# Fitting a minibinder to a ferredoxin-type domain

This site poses a problem of mixed chemistry: small hydrophobic patches lie among charged side chains and exposed backbone, so a binder has to cover the greasy parts without stranding the polar ones. The target is a 4Fe-4S ferredoxin-type domain-containing protein from Pseudomonadota, and the binder has 64 residues. Nothing here is measured: the structures are predicted, and each change in binding reflects a model's assessment of the interface.

Target sequence: MQLGFYFDASACTGCKTCVIACKDRHDHPVGVNFRRVMHHEGGRWEPHPARPGVWTPQVYAYSISVSCNHCAAPVCMEVCPAGAIRKNEHGLVLVDQELCLGCRLCKSCPYDAPQFNEKRGVMTLCDGCAGDAQPACVAACPQRALAFGDIGALKTKHGAVSGIEPLPDPRLTLPSLVITPHRHSPLSRDPS

Starting binder: QPEAEVALQRRYYRALARFVERQRAEGRPPLPEPGQPEFSDDDRYAYLPFYADGRQVAEAILEL

Predicted complex (target, then binder):
Amino acid sequence: MQLGFYFDASACTGCKTCVIACKDRHDHPVGVNFRRVMHHEGGRWEPHPARPGVWTPQVYAYSISVSCNHCAAPVCMEVCPAGAIRKNEHGLVLVDQELCLGCRLCKSCPYDAPQFNEKRGVMTLCDGCAGDAQPACVAACPQRALAFGDIGALKTKHGAVSGIEPLPDPRLTLPSLVITPHRHSPLSRDPS
Amino acid sequence: QPEAEVALQRRYYRALARFVERQRAEGRPPLPEPGQPEFSDDDRYAYLPFYADGRQVAEAILEL
């Protein structure tokens, strides 16, 4: 079994409610954020083909909610010198804080998902809100743009896209992530 | 090229893992905060800086 996230870029408004819910659920100090929202803009203004001096917008913008993707090939685990980062029976990538040396080498993650807790001197990661019926970020999203569950079931329901700009190339770590791309993009993009 | 960039980044990850294992095998103290790697022009080496108090205090040269 491999748990993972679904994110609907076509529905997300960038409100950051998921960020606040995650921080509240985990009692995070300032500067520690398991889930973050990014803003991305792309495209270009193009000359109107028939009207000199007129430009048409071929531009787009969208927000992305991202956290640890509990990857199938997690670089954070590969580089951890203490063996403190392991996948559990549900495929979640977790930090054993008793073993963590605080070296921060796991910041090599292309998603920048590990969050160092300065007070405790250890690295921390999203744990899928273990012990809860569902993750706080999922429950809190007013657009219902997030889901959490078996990655195979999520792919069956939503397709197999696991990266959109500006996210890292999914081939780097094989993230347990399914995305519905933003539907208002004027340009077709290969997310993988 | 996106494929070449992915392959290079994955070579870097493997080189970093080897470096870390060697440091532990030699009983070296914990490293300070790592910075961002820079790659040699021929992609044979990565230069990984390490920082203490915002200043670079060391650099590892990793063979890719």
């Amino acid at each position: 079994m491999q748990l993972g996230f679904y994110f609907d870029a076509s529905a997300c408004t960038g409100c950051k409610t998921c960020v606040i819910a995650c921080k509240d659920r985990h009692d995070h100090p300032v500067g520690v954020n398991f889930r973050r929202v990014m803003h991305h803009e792309g495209g270009r203004w193009e000359p109107h083909p028939a009207r000199p001096g007129v430009w048409t917008p071929q531009v787009y913008a969208y927000s992305i909610s991202v956290s640890c993707n509990h990857c199938a090939a997690p670089v954070c685990m590969e580089v951890c010198p203490a063996g403190a980062i392991r996948k559990n029976e549900h495929g979640l990538v977790l930090v054993d804080q008793e073993l963590c040396l605080g070296c921060r080498l796991c910041k090599s993650c292309p998603y920048d998902a590990p969050q160092f807790n300065e007070k405790r001197g250890v690295m921390t990661l999203c744990d899928g809100c273990a012990g809860d019926a569902q993750p706080a970020c999922v429950a809190a999203c007013p657009q219902r743009a997030l889901a959490f569950g078996d990655i195979g079931a999520l792919k069956t329901k939503h397709g197999a896209v696991s990266g959109i700009e500006p996210l890292p190339d999914p081939r780097l770590t094989l993230p347990s992530l399914v995305i519905t791309p933003h539907r208002h993009s004027p340009l077709s993009r290969d997310p993988s | 090229q996106p494929e070449a960039e992915v392959a290079l980044q994955r070579r870097y990850y493997r080189a970093l893992a080897r470096f870390v294992e060697r440091q532990r095998a030699e009983g070296r103290p914990p490293l300070p905060e790592p910075g961002q790697p820079e790659f040699s022009d021929d992609d044979r080496y990565a230069y990984l800086p390490f920082y203490a108090d915002g200043r670079q205090v060391a650099e590892a040269i990793l063979e890719l």

Each step mutates the parent, meaning the best binder so far, and is judged against it.

## Step 1: P34D

Q: Does P34D improve predicted binding?

A: No, it makes it worse. The binder's loop residue Pro34 rests against target Arg104 and Leu105. Aspartate might seem a match for the arginine, but the model cannot place this variant reliably. Proline's rigidity or nonpolar ring may matter more.

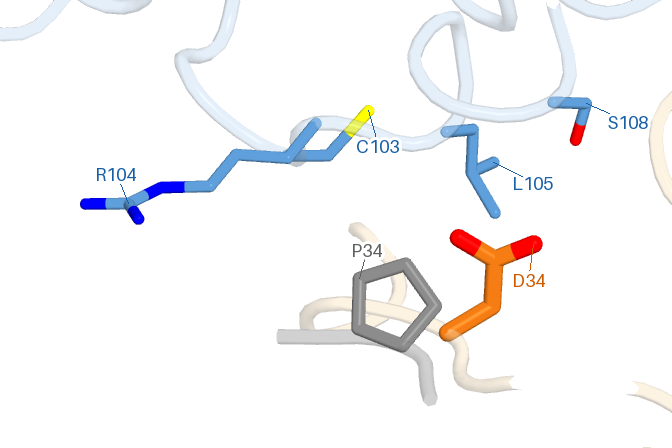
P34D near target Arg104 and Leu105, with the old side chain gray, the new one orange and target residues blue. Throughout, dashed lines are the polar contacts of just the one model drawn; some don't hold up in repeat predictions, and the text doesn't count them.

## Step 2: V6R

Q: Is predicted binding better after V6R, or not?

A: Not. It's far worse. Val6, in the binder's first helix, nestles against target Asp169, Arg171 and Leu172. With arginine the docking becomes uncertain, perhaps because a long cation crowds this spot and repels Arg171.

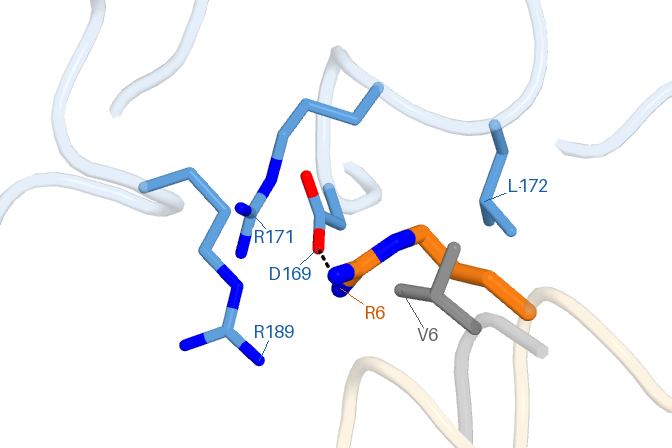
V6R with target Asp169, Arg171 and Leu172.

## Step 3: L16Q

Q: Is L16Q something I'd regret ordering?

A: Probably; predicted binding gets worse. Leu16, in the same binder helix, touches target Val79. Glutamine yields no dependable placement, and its amide is likely a poor partner for valine's methyl groups.

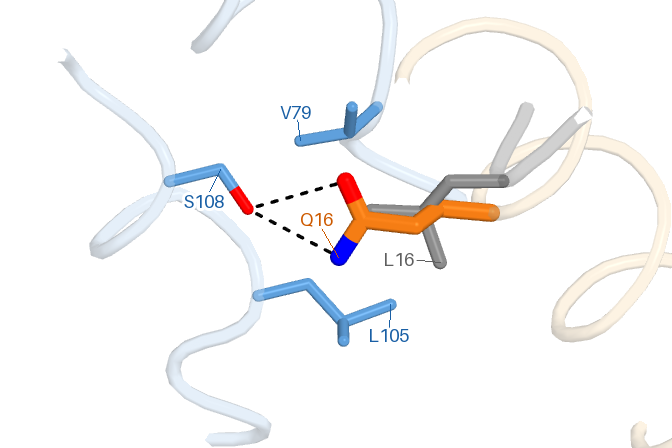
L16Q with target Val79 and Leu105.

## Step 4: Y13V

Q: Does Y13V improve modelled binding?

A: No, it makes it far worse. The binder's helical Tyr13 spans target Val75 and Leu172. Valine is hydrophobic but probably too short to reach both, and the model settles on no clear arrangement.

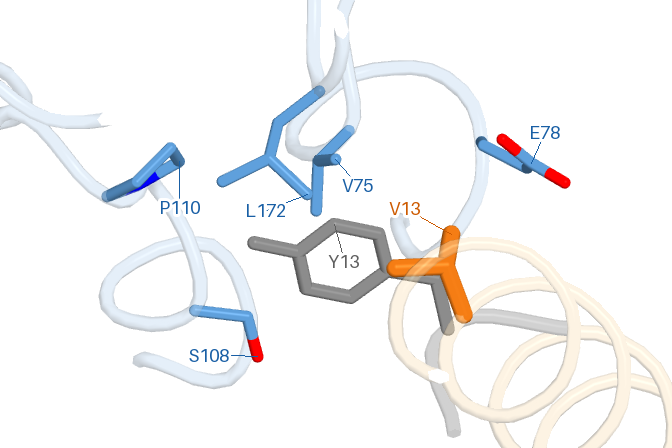
Y13V with target Val75 and Leu172.

## Step 5: R10N

Q: Is computed binding better after R10N, or not?

A: Not. It's much worse. Arg10 on the binder helix lies along target Leu172 and hydrogen-bonds to its backbone. Asparagine leaves the complex ill-defined, plausibly because it lacks arginine's reach and charge.

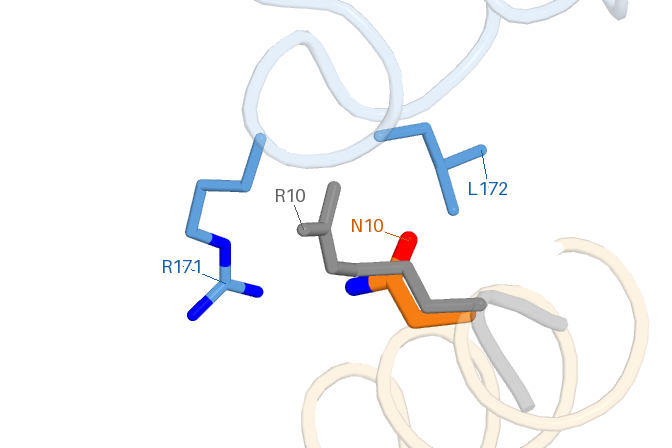
R10N with target Arg171 and Leu172.

## Step 6: L16F and R24K

Q: Would I regret ordering L16F with R24K?

A: Probably; predicted binding drops. Binder Phe16 keeps target Val79 and adds Leu105. Further along the helix, Lys24 keeps arginine's hydrogen bond to the backbone of target Pro81 but loses its packing there. Binder Ala17 and Leu31 pick up target Glu78 and Leu105, respectively, while binder Pro34 leaves target Arg104. Neither mutation can be blamed alone.

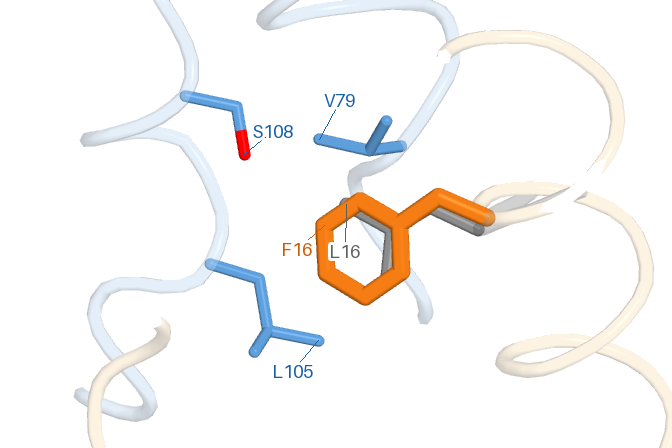
L16F with target Val79 and Leu105.

## Step 7: V6I and Y13F

Q: Do V6I and Y13F together improve predicted binding?

A: No, they make it worse. Binder Ile6 keeps all of valine's partners, while Phe13 holds target Val75 but lets go of Leu172. The missing hydroxyl or the bulkier isoleucine could be responsible.

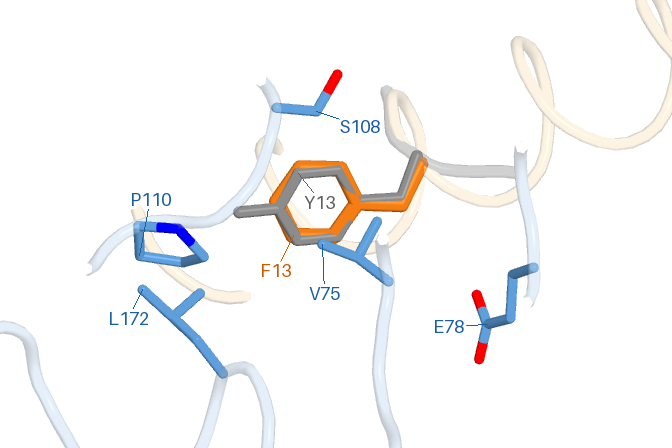
Y13F with target Val75 and Leu172.

## Step 8: V20A and E33M

Q: Is modelled binding better after V20A and E33M, or not?

A: Better, yes. On the binder, helical Ala20 still meets target Pro81, loop residue Met33 still meets target Arg104, and Pro30 gains target Cys103. Alanine may let the helix sit closer, and methionine may suit arginine's aliphatic stem, but their effects are not separated. Both mutations enter the parent.

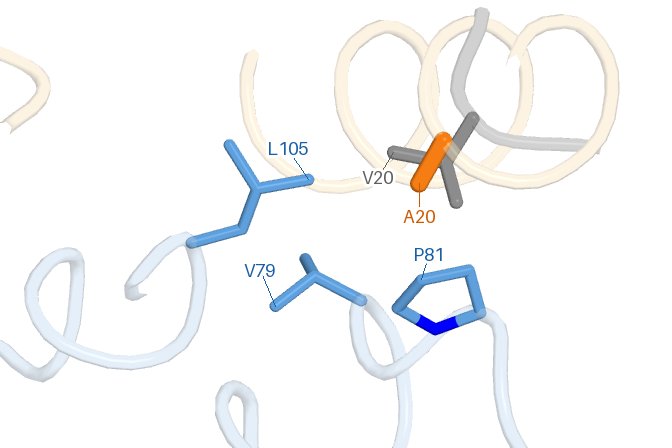
V20A with target Val79 and Pro81.

## Step 9: A17R

Q: Is A17R an order I'd regret?

A: Probably; predicted binding worsens. Ala17 on the binder helix touches target Glu78. Arginine keeps that contact, hydrogen-bonds to the Glu78 backbone and reaches Val79. These gains do not explain the decline.

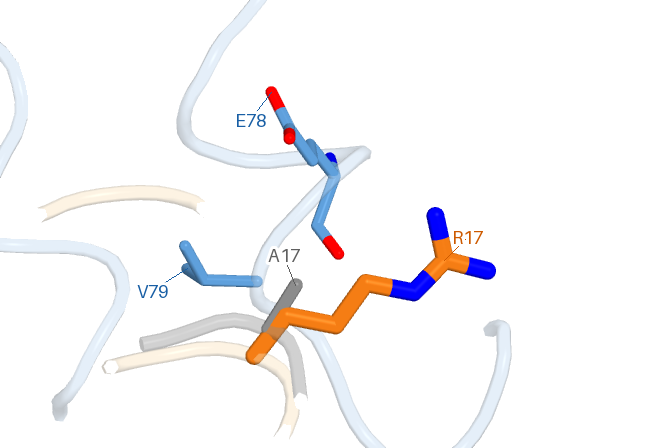
A17R with target Glu78 and Val79.

## Step 10: P34S

Q: Does P34S improve computed binding?

A: No, it makes it worse. Binder Ser34 keeps target Leu105, loses Arg104 and forms a backbone-to-backbone hydrogen bond with Cys103. The binder shifts: its Tyr13 gains target Leu172 and a hydrogen bond to the Ser108 backbone, and its Ala20 gains target Val79. Meanwhile, binder Arg10 loses its hydrogen bond to target Leu172, and binder Pro30 leaves target Cys103. Proline may have been steadying the loop.

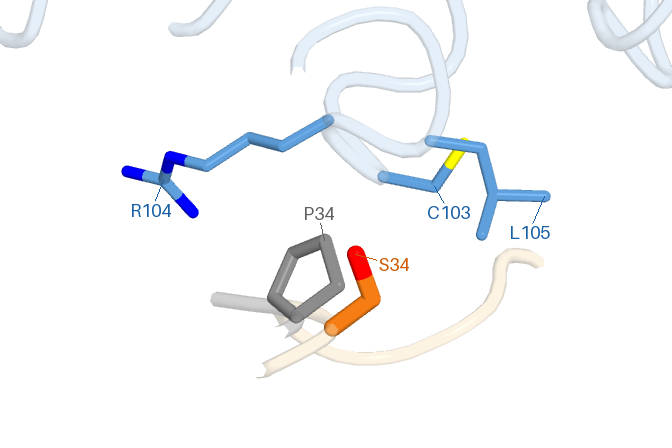
P34S with target Cys103, Arg104 and Leu105.

## Step 11: L16F and A20V

Q: Is predicted binding better after L16F and A20V, or not?

A: Not. It's far worse. Binder Leu16 and Ala20 face target Val79 and Pro81, and enlarging both leaves no trustworthy docking. Extra bulk on successive helical turns may prop the helix away from the target.

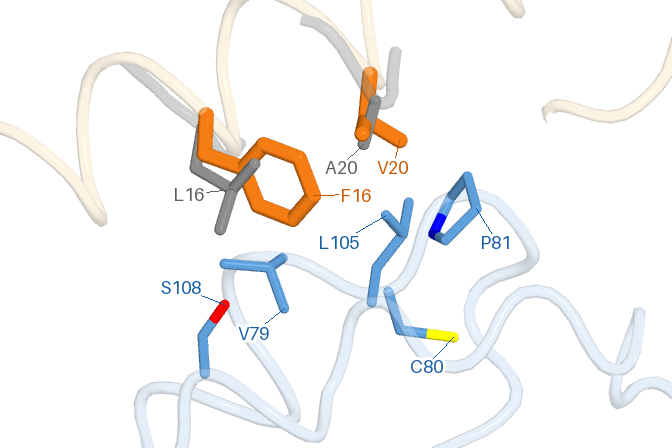
A20V and L16F with target Val79, Pro81 and Leu105.

## Step 12: Y13N

Q: Would I regret ordering Y13N?

A: Probably; modelled binding gets far worse. In this parent, binder Tyr13 leans on target Val75, and with asparagine the fit is unresolved. A small polar group apparently replaces the ring no better than valine does.

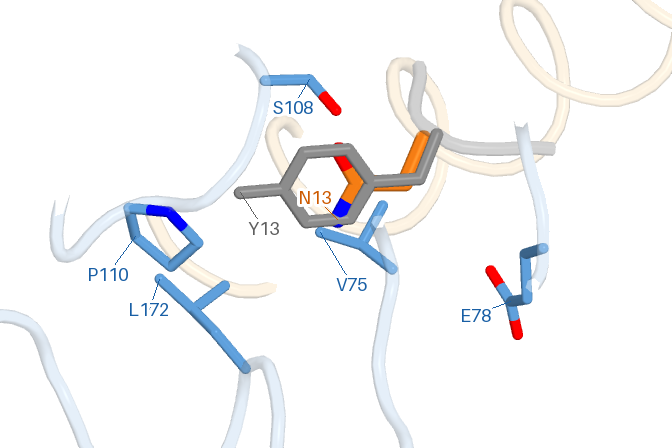
Y13N with target Val75, Ser108 and Leu172.

## Step 13: R24E

Q: Does R24E improve predicted binding?

A: Yes. Binder Arg24 touches target Pro81 and Ala82 and hydrogen-bonds to the Pro81 backbone. Glutamate gives up that bond and Ala82, keeps Pro81 and reaches Leu101. Binder Phe19 gains target Leu105, while binder Pro30 loses target Cys103. The new hydrophobic contacts may outweigh the losses. R24E is carried forward.

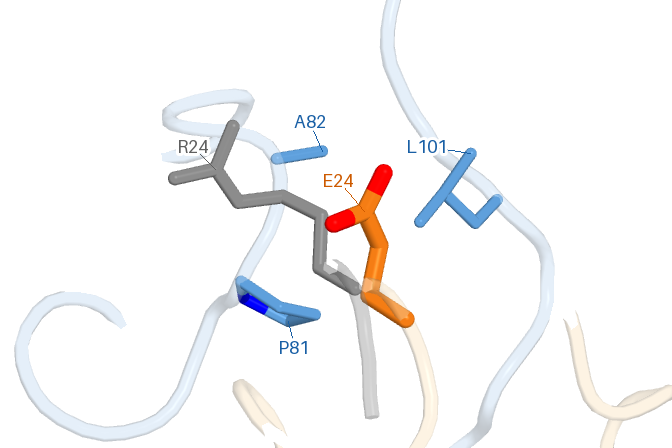
R24E with target Pro81, Ala82 and Leu101.

## Step 14: Y12F

Q: Is computed binding better after Y12F, or not?

A: Better, yes. Neither ring at binder position 12 makes lasting contact with the target, so the effect is probably indirect. Its neighbor Tyr13 now lies against target Ser108 and Leu172 and hydrogen-bonds to the Ser108 backbone, while binder Arg10 loses its hydrogen bond to target Leu172. Y12F joins the parent.

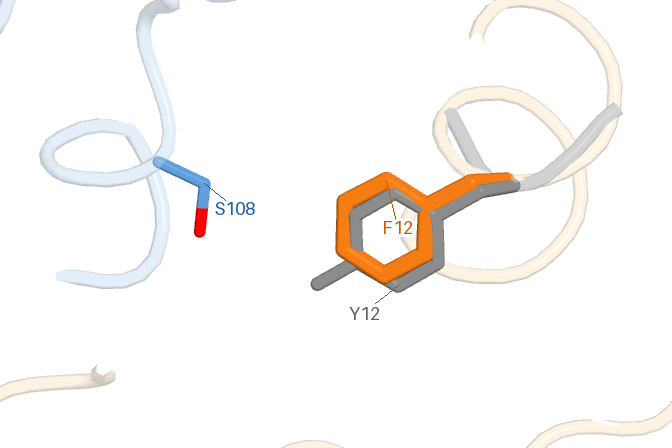
Y12F with target Ser108.

## Step 15: E3D

Q: Is E3D something I'd regret ordering?

A: Not really; predicted binding is about the same. Near the start of the binder helix, either acid forms a salt bridge with target Arg171, so length seems to matter little. The parent keeps Glu3.

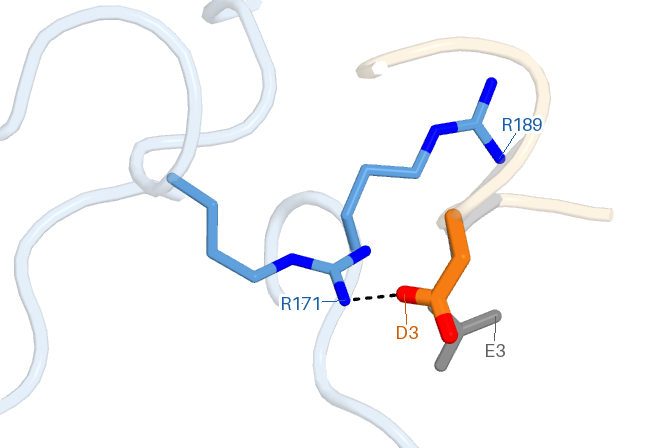
E3D with target Arg171 and Arg189.

## Step 16: Y13T

Q: Does Y13T improve modelled binding?

A: No, it makes it far worse. Binder Tyr13 now engages target Val75, Ser108 and Leu172. Threonine gives no reliable complex; it has a hydroxyl, but presumably cannot reach the Ser108 backbone or fill the ring's space.

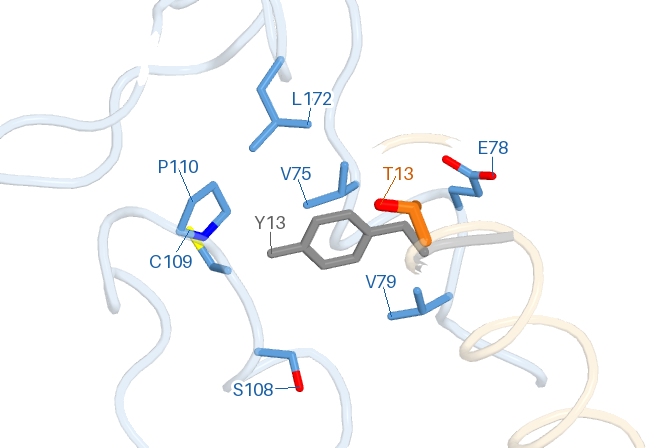
Y13T laid onto the parent's pose, with target Val75, Ser108 and Leu172.

## Step 17: P34A

Q: Is predicted binding better after P34A, or not?

A: Not. It's much worse. Binder Pro34 now sits against target Arg104 and Lys107, and alanine holds neither. Binder Tyr13 also loses target Ser108 and Leu172, although binder Arg10 and Pro30 regain their hydrogen bond and contact with target Leu172 and Cys103, respectively. As with aspartate and serine, a looser loop is a plausible cause.

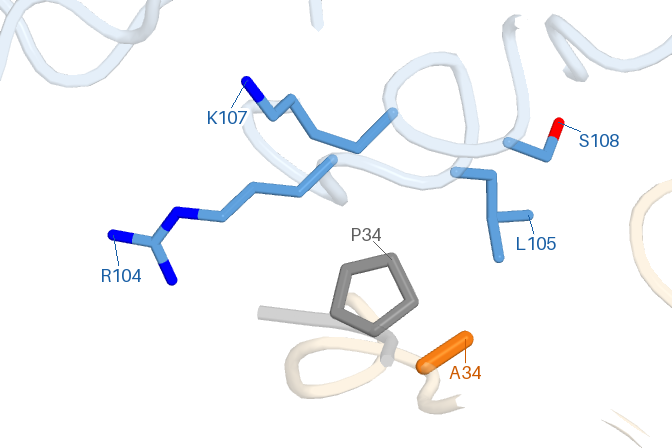
P34A with target Arg104, Leu105 and Lys107.

## Step 18: L16K

Q: Would I regret ordering L16K?

A: Probably; computed binding gets far worse. Binder Leu16 now bridges target Val79 and Leu105. Lysine would put a charge between these hydrophobic side chains, which may be why the model finds no convincing fit.

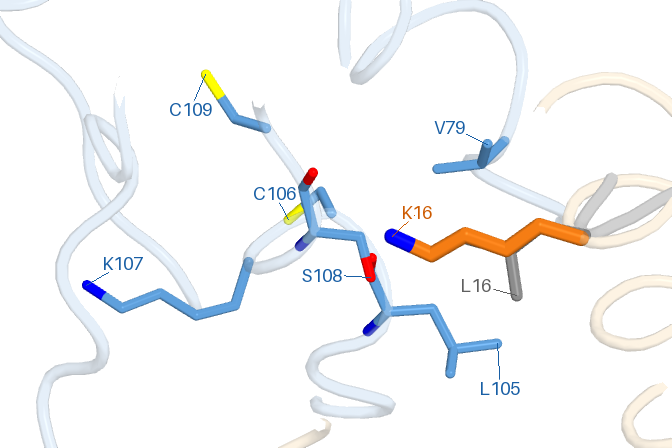
L16K laid onto the parent's pose, with target Val79 and Leu105.

## The resulting design

The best design comes from step 14 and carries Y12F, V20A, R24E and E33M. Its modelled interface is confident, and its predicted binding is far better than the starting binder's.

Final binder: QPEAEVALQRRFYRALARFAERQEAEGRPPLPMPGQPEFSDDDRYAYLPFYADGRQVAEAILEL

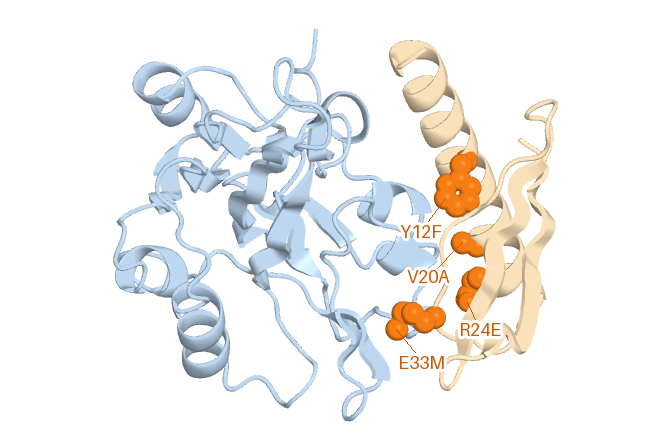
The final complex, with the target pale blue, the binder pale orange and side chains that differ from the start as orange spheres.

## What this target wants

The predictions favor a helix laid across the target's hydrophobic patches. On the binder, that means tyrosine at 13 for target Val75, Leu172 and the Ser108 backbone, leucine at 16 for target Val79 and Leu105, and compact valine at 6 beside target Leu172. Binder Phe19 and Phe50 also cover target Leu105.

Charge is favored in particular places: either acid at binder position 3 for target Arg171, arginine at 10, which ends up in a salt bridge with target Glu78, and glutamate at 24 beside target Leu101. The binder loop does best with Pro34 against target Arg104 and Lys107. Ala20 and Met33 are favored as a pair, and Phe12 seems to help indirectly.

The predictions argue against small residues at binder position 13, polar or charged ones at 16, arginine at 6 or 17, asparagine at 10, enlarging 16 and 20 together, and replacing Pro34. An added hydrogen bond is not enough to make a design better here.